# Lab notebook: a minibinder against the Regulator from Maritimibacter sp. 55A14

A tryptophan stands out at this site on the target, the protein Regulator from Maritimibacter sp. 55A14. It sits on a helical surface where charged side chains alternate with greasy ones. The binder is a minibinder of 79 residues.

Target sequence: MGRGSFSDVATELRRSIESGEFQRFERLPPSRTLAENLGVARNTLRAALIQLEKEGLLETRPRSGTYVTSPDQEVVVLTAVEEATPLELIDARFALEPHICRLCVLHARREDFELLDSLCSKMETAICDPVTFAGADTTFHRALALATRNDLLIWLISQINIIQSLDKWTRMRHLTLDEQIIRQYNKQHRETLNALRSREPERAAVKMKEHLETARISLMRAEEDSVANRMMA

Starting design: GVTADEILAFLDSLDLSPDDRDEARDLLEDALDTKTVRAISAFSDAFYAALKRNLDRDQALVADLEGMEMVEQYVAENQ

The two are predicted to dock like this:
């Protein structure tokens, strides 16, 4: 009857789609040809194609053919990013930003330090203006990435900043920013910049870690207060 | 706060080719309207690529910093 189960055929084709052998939006060979290439009966192949179409990996267009429809990893990555929690985001920053500071010691120019200094000054005048502070803080961390001259790191920090600009992250940030925490962040930004100017890579990384830990603790407290308030309602 | 018109004016002030400007402008309008990671990332990628094609590297980095700060501020304030 057939040469293998439709499940085995579906598994093999799914693997080919996920590996990129058939690329996004690519048209599959005609069913007859594909069945011959796979060594299976056409009915077995048709069952496999129906299953893969049900899974969202293929789309059959009448009189035109069957196409790969699902973006492989791009769609999955974007969904995971959109679902990231504030604490997951801060952990990603812990993985990247202390080393970004080390690299800044090697690659930063005078103009980078002048920009970072102006951002610190802007934040120091914004103690009573958390919106201005938050924007300048985000820009400070982006400016650190820019100072590395590393396009991949710049892109990674850019993604983190985009996530932070969205509604759920903005609300959590507002819950954590008061004058006391802003003064502490301002001190930490200056300590980080001072270490960078002194060309001390490990001190710069340590100061960034301390800064990120302050942010983590503030987020944990804000989340705990939010849970307590909902339980009291 | 930053308005959508101010961001569009900033984009128009940059010395971009007409094709790059048109693409970046379309993606910017979509990003400011929909406010999703996907739309903002699409703008950000196209914008940085356009900057690198049209400006020297240091100018591109500064323009990226300024433009993305404005977009992020707009999105945060206009949820």
């Amino acid at each position: 009857m057939g040469r293998g189960s439709f499940s085995d055929v579906a598994t093999e084709l799914r693997r080919s789609i996920e590996s990129g052998e058939f690329q996004r939006f690519e048209r599959l060979p005609p069913s007859r040809t594909l069945a011959e290439n796979l060594g299976v009966a056409r009915n077995t192949l048709r069952a496999a194609l129906i299953q893969l179409e049900k899974e969202g990996l293929l789309e059959t267009r009448p009189r035109s053919g069957t196409y790969v429809t699902s973006p492989d990893q791009e769609v999955v990555v974007l969904t995971a990013v959109e679902e990231a929690t504030p604490l997951e985001l801060i952990d990603a920053r812990f993985a990247l930003e202390p080393h970004i500071c080390r690299l800044c010691v090697l690659h930063a120019r005078r103009e980078d330090f002048e920009l970072l200094d102006s951002l610190c000054s802007k934040m120091e005048t914004a103690i009573c203006d958390p919106v201005t502070f938050a924007g300048a803080d985000t820009t400070f961390h982006r400016a650190l990435a820019l100072a590395t001259r590393n396009d991949l790191l710049i892109w990674l920090i850019s993604q983190i900043n985009i996530i932070q600009s969205l509604d759920k992250w903005t609300r959590m940030r507002h819950l954590t920013l008061d004058e006391q925490i802003i003064r502490q962040y301002n001190k930490q930004h200056r300590e980080t910049l001072n270490a960078l100017r002194s060309r001390e890579p490990e001190r710069a990384a340590v100061k960034m870690k301390e800064h990120l830990e302050t942010a983590r603790i503030s987020l944990m407290r804000a989340e705990e207060d939010s849970v307590a308030n909902r339980m009291m309602a | 706060g930053v308005t959508a018109d101010e961001i569009l004016a900033f984009l128009d002030s940059l010395d971009l080719s007409p094709d790059d400007r048109d693409e970046a402008r379309d993606l910017l309008e979509d990003a400011l309207d929909t406010k999703t990671v996907r739309a903002i990332s699409a703008f950000s990628d196209a914008f940085y690529a356009a900057l690198k094609r049209n400006l020297d590297r240091d100018q591109a980095l500064v323009a990226d910093l300024e433009g993305m700060e404005m977009v992020e501020q707009y999105v945060a304030e206009n949820q």

The tryptophan is Trp155. Around it lie the target's Asp151, Ser158, Gln159 and Ile162, with Arg142 and Leu146 nearby and Lys122 further along. In the starting design, binder helices 3 and 4 cover this surface. Binder Asp45 hydrogen-bonds to target Trp155, binder Lys52 pairs with target Asp151, and binder Glu72 pairs with target Arg142. Every structure below, and every stated effect on binding, is computed; nothing has been measured.

Each trial changes the reference, the best design so far, which at first is the starting design.

## Trial 1. I40L and D58H

With I40L and D58H made together, the modelled interface deteriorates greatly. In the reference, binder Ile40 on helix 3 packs against target Ile162, and binder Asp58 on helix 4 forms salt bridges with target Arg109 and Arg149. The changed complex is not modelled with confidence, so no new contacts can be read. Histidine lacks aspartate's firm negative charge, which may matter beside two arginines, but the two changes are not separated. The reference stays.

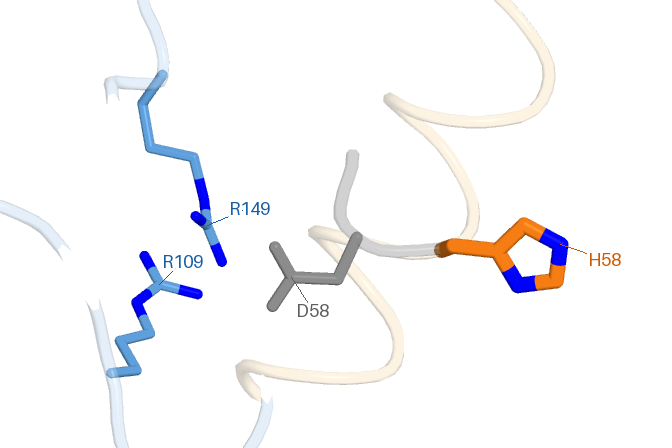
D58H, with the old side chain in gray, the new one in orange and target residues Arg109 and Arg149 in blue, the variant laid onto the earlier design's pose. Throughout, dashed lines are the polar contacts of just the one model drawn; the text counts only contacts that most of the models share.

## Trial 2. S41L and E77G

S41L on helix 3 and E77G near the end of helix 4 are together predicted to be strongly deleterious. Binder Ser41 hydrogen-bonds to target Gln159; Leu41 instead packs on Gln159 and Ile162. Binder Glu77 packs on target Val131, and Gly77 makes no lasting contact. A likely factor is that leucine cannot replace serine's hydrogen bond, though the loss at 77 may also count. The reference stays.

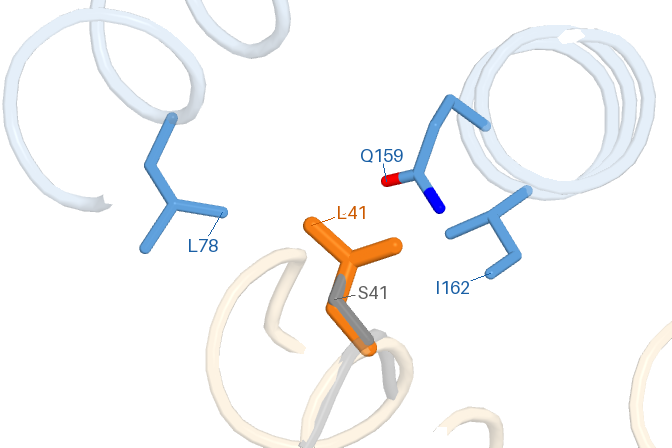
S41L, shown with target residues Leu78, Gln159 and Ile162.

## Trial 3. L65I and V75T

This trial combines L65I and V75T, both on helix 4, and ranks worse than the reference. Binder Leu65 packs on target Leu115, Thr139, Arg142, Ala143 and Leu146; Ile65 keeps all of these but Arg142. Binder Val75 packs on target Ser165, and Thr75 hydrogen-bonds to it. Elsewhere, binder Tyr48 gains packing on target Leu146, and binder Leu61 on Leu115. Against that, binder Asp58 loses its salt bridges with target Arg109 and Arg149, and binder Arg57 its hydrogen bond to the backbone of Arg149. Those lost charge pairs may explain the decline. The reference stays.

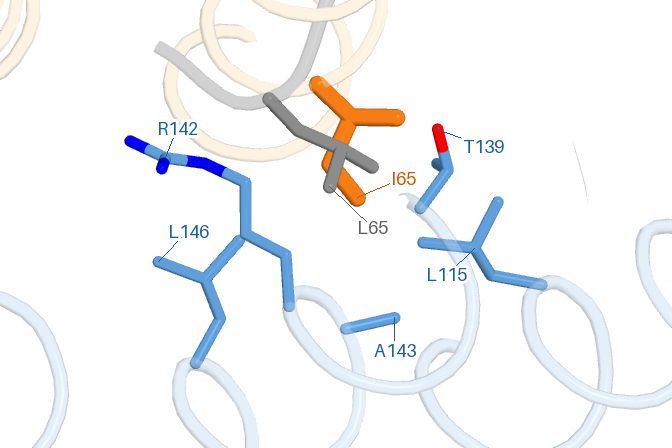
L65I, shown with target residues Leu115, Thr139, Arg142, Ala143 and Leu146.

## Trial 4. Y48F and D58R

Y48F and D58R are predicted to diminish binding by a wide margin. Binder Tyr48, on helix 3, hydrogen-bonds to target Asp151, and phenylalanine has no hydroxyl with which to do so. Binder Asp58 pairs with target Arg109 and Arg149, where arginine would bring like charge. Either loss could contribute, but the model gives no confident arrangement of the new complex. The reference stays.

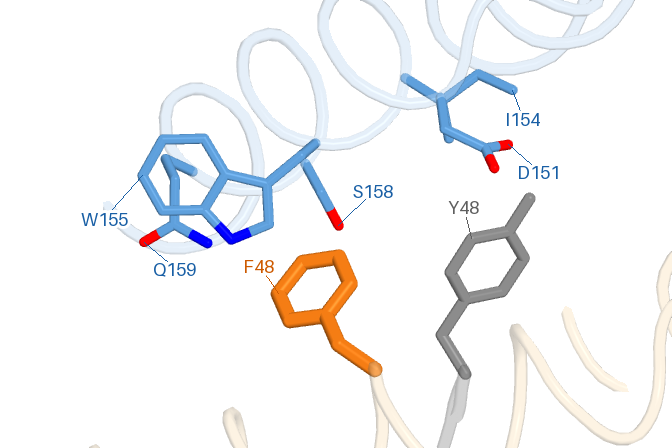
Y48F, laid onto the earlier design's pose, with target residues Asp151, Ile154, Trp155, Ser158 and Gln159.

## Trial 5. L61R and L65K

Here L61R and L65K place two positive charges on helix 4, and the modelled interface ranks far worse. Binder Leu61 packs on target Leu146 and Arg149. Binder Leu65 sits among target Leu115, Thr139, Arg142, Ala143 and Leu146. No confident complex is predicted for the pair. Charged side chains probably suit this partly greasy patch poorly, especially with target arginines close by. The reference stays.

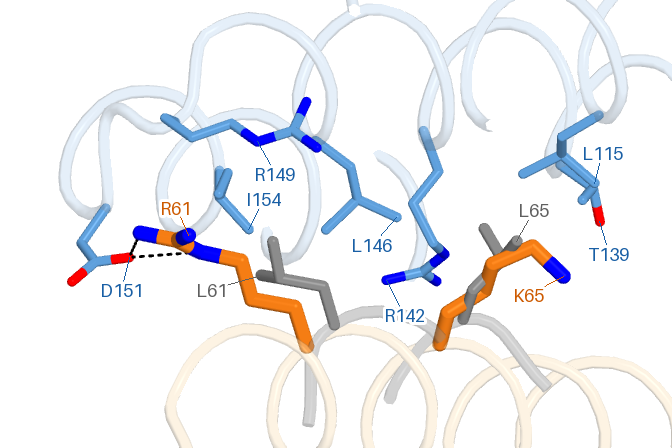
L65K and L61R, shown with target residues Leu115, Thr139, Arg142, Leu146, Arg149, Asp151 and Ile154.

## Trial 6. I40T and R57Y

I40T on helix 3 and R57Y on helix 4 are jointly predicted to be highly deleterious. Binder Ile40 packs on target Ile162. Binder Arg57 packs on target Arg149, hydrogen-bonds to that residue's backbone and forms a salt bridge with Asp151. The new complex cannot be placed confidently. Tyrosine has no positive charge to pair with Asp151, one plausible cost, while threonine offers less greasy surface. The reference stays.

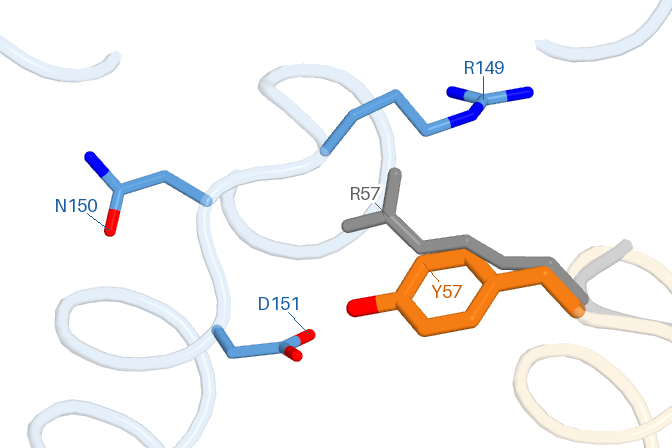
R57Y, laid onto the earlier design's pose, with target residues Arg149, Asn150 and Asp151.

## Trial 7. I40Q and R57G

I40Q and R57G enter together, and the predicted interface is worse. Gln40 still packs on target Ile162 and adds a hydrogen bond to Ser165, while binder Val37 gains packing on Ile162. Gly57, however, has no side chain to replace Arg57's contacts with target Arg149 and Asp151. Binder Asp58 also loses its salt bridges with target Arg109 and Arg149, and binder Leu61 its packing on Arg149. The gains at 40 apparently do not offset this lost charge pairing. The reference stays.

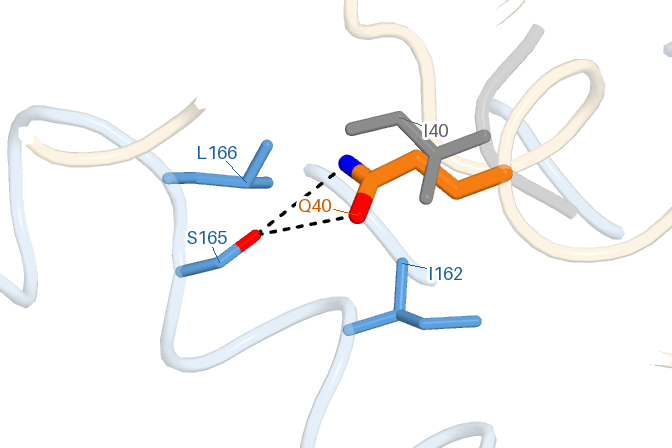
I40Q, shown with target residues Ile162, Ser165 and Leu166.

## Trial 8. K35E and L65F

Making K35E and L65F together is predicted to diminish binding severely. Binder Lys35, in a loop, only grazes target Leu166, whereas binder Leu65 is packed among target Leu115, Thr139, Arg142, Ala143 and Leu146. No trustworthy contacts emerge for the variant. Phenylalanine may be too large for the space leucine fills, but K35E cannot be excluded as a cause. The reference stays.

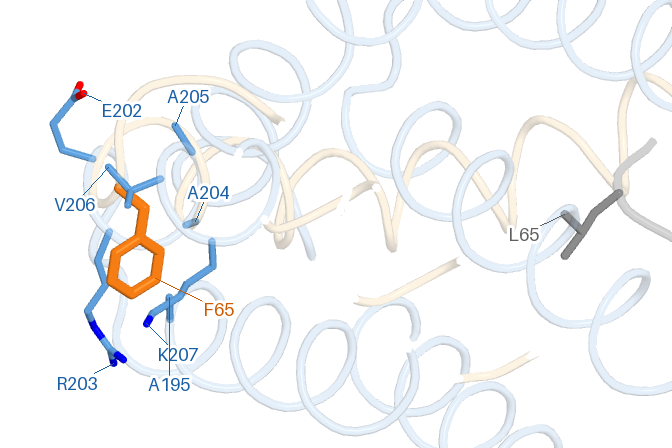
L65F, laid onto the earlier design's pose, with target residues Ala195, Glu202, Arg203, Ala204, Ala205, Val206 and Lys207.

## Trial 9. V37E and E69M

V37E and E69M give a modelled interface that ranks far below the reference. Binder Val37, on helix 3, packs on target Val81, Glu82 and Leu166. Binder Glu69, on helix 4, forms a salt bridge with target Lys122 and packs on Thr139. The changed complex has no confident placement. A glutamate at 37 would probably be unwelcome beside target Glu82, and methionine cannot pair with Lys122; the trial does not apportion the damage. The reference stays.

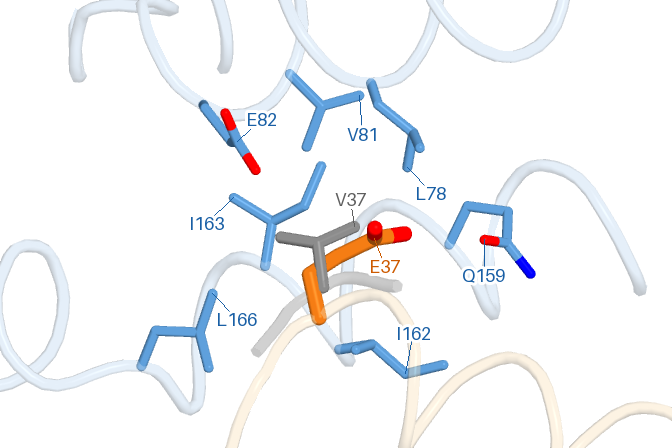
V37E, shown with target residues Leu78, Val81, Glu82, Gln159, Ile162, Ile163 and Leu166.

## Trial 10. K35E and L61M

K35E returns, now with L61M, and the pair is predicted to be severely deleterious. Binder Lys35 makes only slight contact with target Leu166; binder Leu61 packs on target Leu146 and Arg149. Again no confident complex results. Methionine is also greasy, so the known contacts do not explain so large a drop. K35E is shared with trial 8, but neither trial isolates it. The reference stays.

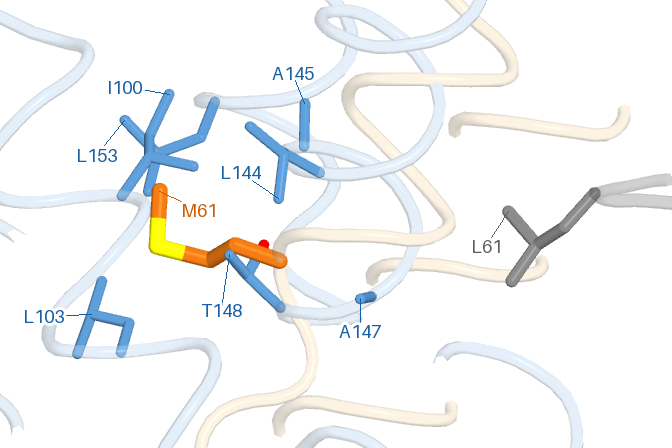
L61M, laid onto the earlier design's pose, with target residues Ile100, Leu103, Leu144, Ala145, Ala147, Thr148 and Leu153.

## Trial 11. I40L and E69V

I40L is made again, this time with E69V, and the modelled interface improves. Leu40 keeps the packing on target Ile162. Val69 still packs on target Thr139 but gives up the salt bridge with Lys122. Binder Val37 also loses packing on target Leu166, and binder Leu61 on Arg149. The contacts therefore do not explain the gain. I40L was also in trial 1, so it is clearly not harmful in every setting. Leu40 and Val69 are carried into the new reference.

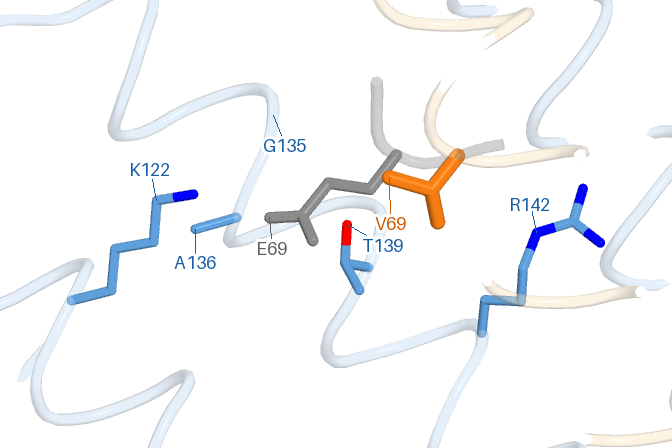
E69V, shown with target residues Lys122, Gly135, Ala136, Thr139 and Arg142.

## Trial 12. V37N and Y48W

V37N and Y48W, both on helix 3, rank worse than the new reference. Asn37 packs on target Glu82, just as Val37 does. Binder Tyr48 hydrogen-bonds to and packs on target Asp151, but Trp48 hardly meets it. Binder Arg57 also loses packing on target Arg149. The bulkier tryptophan lacks tyrosine's hydroxyl, which may be the main cost, though V37N could contribute. The reference stays.

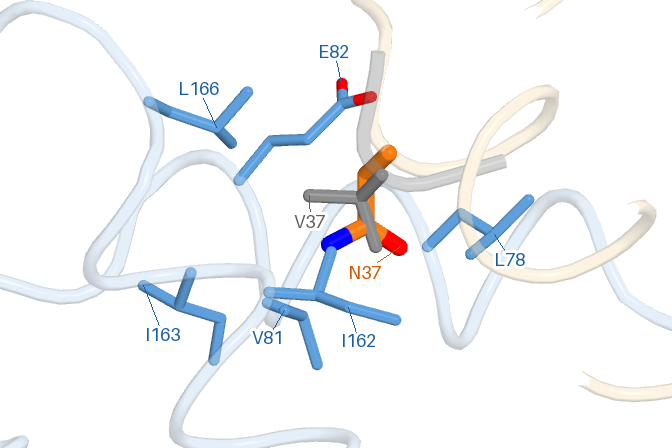
V37N, shown with target residues Leu78, Val81, Glu82, Ile162, Ile163 and Leu166.

## Trial 13. L40Q and D64H

L40Q on helix 3 and D64H on helix 4 are predicted to diminish binding. Gln40 packs on target Ile162 and hydrogen-bonds to Ser165, and binder Val37 gains packing on Ile162 and Leu166. His64 makes only faint contact with target Arg142 and Ser158, little more than Asp64 made with Arg142 and Ile154. Binder Ser44 loses its hydrogen bond to target Ser158, a possible cause, but the contacts alone do not settle it. The reference stays.

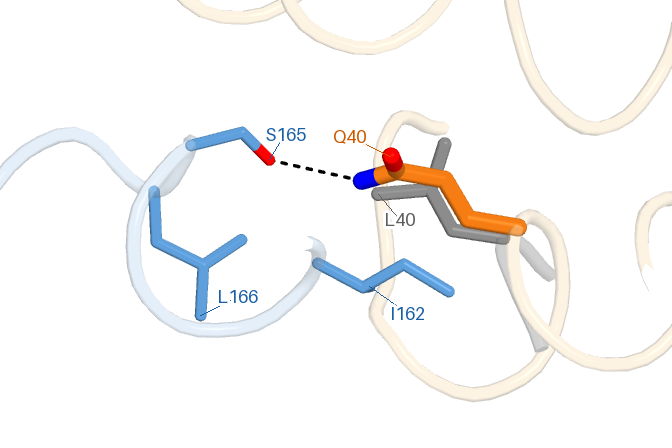
L40Q, shown with target residues Ile162, Ser165 and Leu166.

## Trial 14. S44N, D64Y and V69E

Three changes, S44N, D64Y and V69E, are made at once and are predicted to boost binding. Asn44 keeps Ser44's hydrogen bond to target Ser158. Tyr64 packs on target Arg142 and Leu146 and hydrogen-bonds to Ser158, where Asp64 made only slight contact. Glu69 regains the salt bridge with target Lys122, packs on Gly135 and hydrogen-bonds to Thr139. Binder Tyr48 also gains packing on target Ile154.

There are costs. Binder Arg57 now lies near target Arg149, like charge to like, without its backbone hydrogen bond, and binder Asp58 lies near target Glu111. Binder Met68 loses packing on target Ile162. Tyrosine's aromatic ring and hydroxyl plausibly help, but the three changes share the credit. All three join the reference.

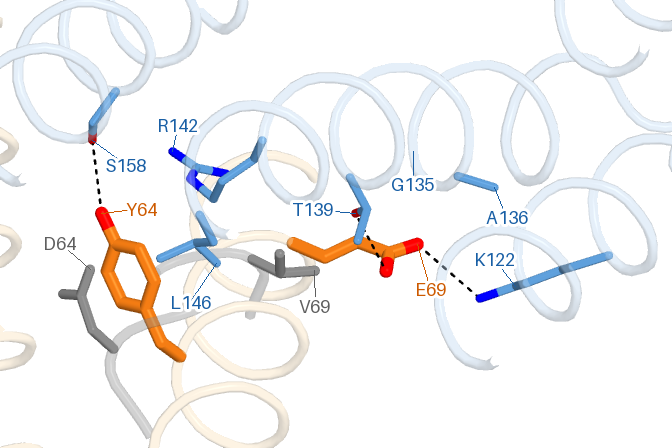
D64Y and V69E, shown with target residues Lys122, Gly135, Ala136, Thr139, Arg142, Leu146 and Ser158.

## Trial 15. R57G and L61S

R57G and L61S, both on helix 4, produce a better-ranked modelled interface. Arg57 has been sitting near target Arg149, and Gly57 removes that like charge. Leu61 packs on target Leu146, which Ser61 scarcely reaches. Binder Asp58 now packs on target Glu111, while binder Gln79 loses its hydrogen bond to the backbone of Asp167. Relief of repulsion at 57 may explain the gain; in trial 7, the arginine removed was still paired with Asp151. Gly57 and Ser61 enter the reference.

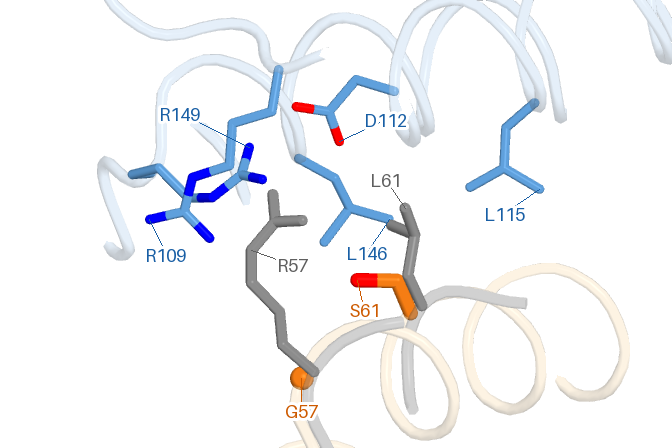
R57G and L61S, shown with target residues Arg109, Asp112, Leu115, Leu146 and Arg149.

## Trial 16. L40I and Y64R

L40I restores the starting residue at 40 alongside Y64R, and the pair is predicted to be strongly deleterious. Ile40 still packs on target Ile162. Arg64 keeps packing on target Leu146 but loses Tyr64's contacts with Arg142 and Ser158. Binder Asn44 also loses its hydrogen bond to Ser158, and binder Tyr48 its packing on Asp151 and Ile154. Binder Arg38 gains packing on target Val75, and binder Gln79 a hydrogen bond to the backbone of Asp167. A positive charge near target Arg142 is a likely problem. The reference stays.

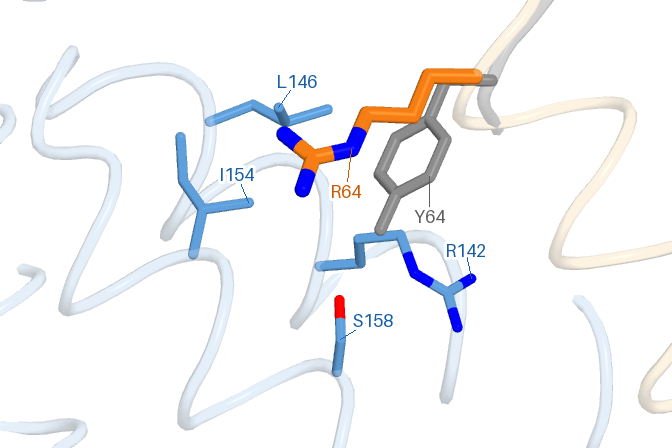
Y64R, shown with target residues Arg142, Leu146, Ile154 and Ser158.

## The final design

The overall best is the design from trial 15, predicted to rank far better than the start. It differs by I40L, S44N, R57G, L61S and D64Y; position 69 is glutamate again.

Final design: GVTADEILAFLDSLDLSPDDRDEARDLLEDALDTKTVRALSAFNDAFYAALKRNLDGDQASVAYLEGMEMVEQYVAENQ

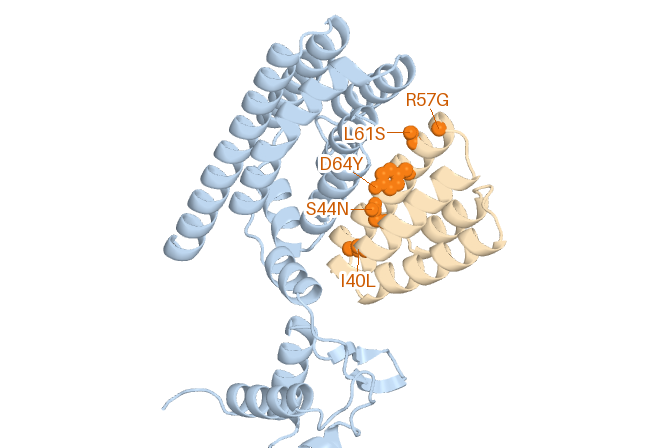
The whole final complex, with the target in pale blue, the binder in pale orange and the side chains that differ from the start as orange spheres.

## What this target wants from a binder

The predictions favor a binder that meets this surface with greasy side chains at a few positions and well-matched polar ones around them.

On helix 3, position 40 wants a greasy side chain against target Ile162. Leucine and isoleucine both hold that contact, while threonine and glutamine appear only in losing pairs. Valine suits 37, near target Glu82; glutamate and asparagine there fared worse, always with a partner change. Tyrosine suits 48, beside target Asp151 and Ile154, and neither phenylalanine nor tryptophan replaced it successfully. Small polar residues at 41 and 44 reach target Gln159 and Ser158.

On helix 4, leucine is favored at 65: isoleucine, lysine and phenylalanine all came with losses. Tyrosine at 64 bridges greasy and polar neighbors, whereas histidine and arginine did not serve. Glutamate at 69 matches target Lys122, though valine was also tolerated. Aspartate at 58 is best left alone, since histidine and arginine both coincided with collapse, even though its final neighbor is target Glu111.

Asp45, Lys52 and Glu72 face target Trp155, Asp151 and Arg142. They were never varied, so their value is inferred from contacts alone.

What to avoid is positive charge near target Arg142 and Arg149, unless it is paired as Arg57 first was with Asp151. Context decides: removing that arginine accompanied a loss in one setting and a gain in another. Most changes were tested together, so these remain leanings of the predictions, not rules.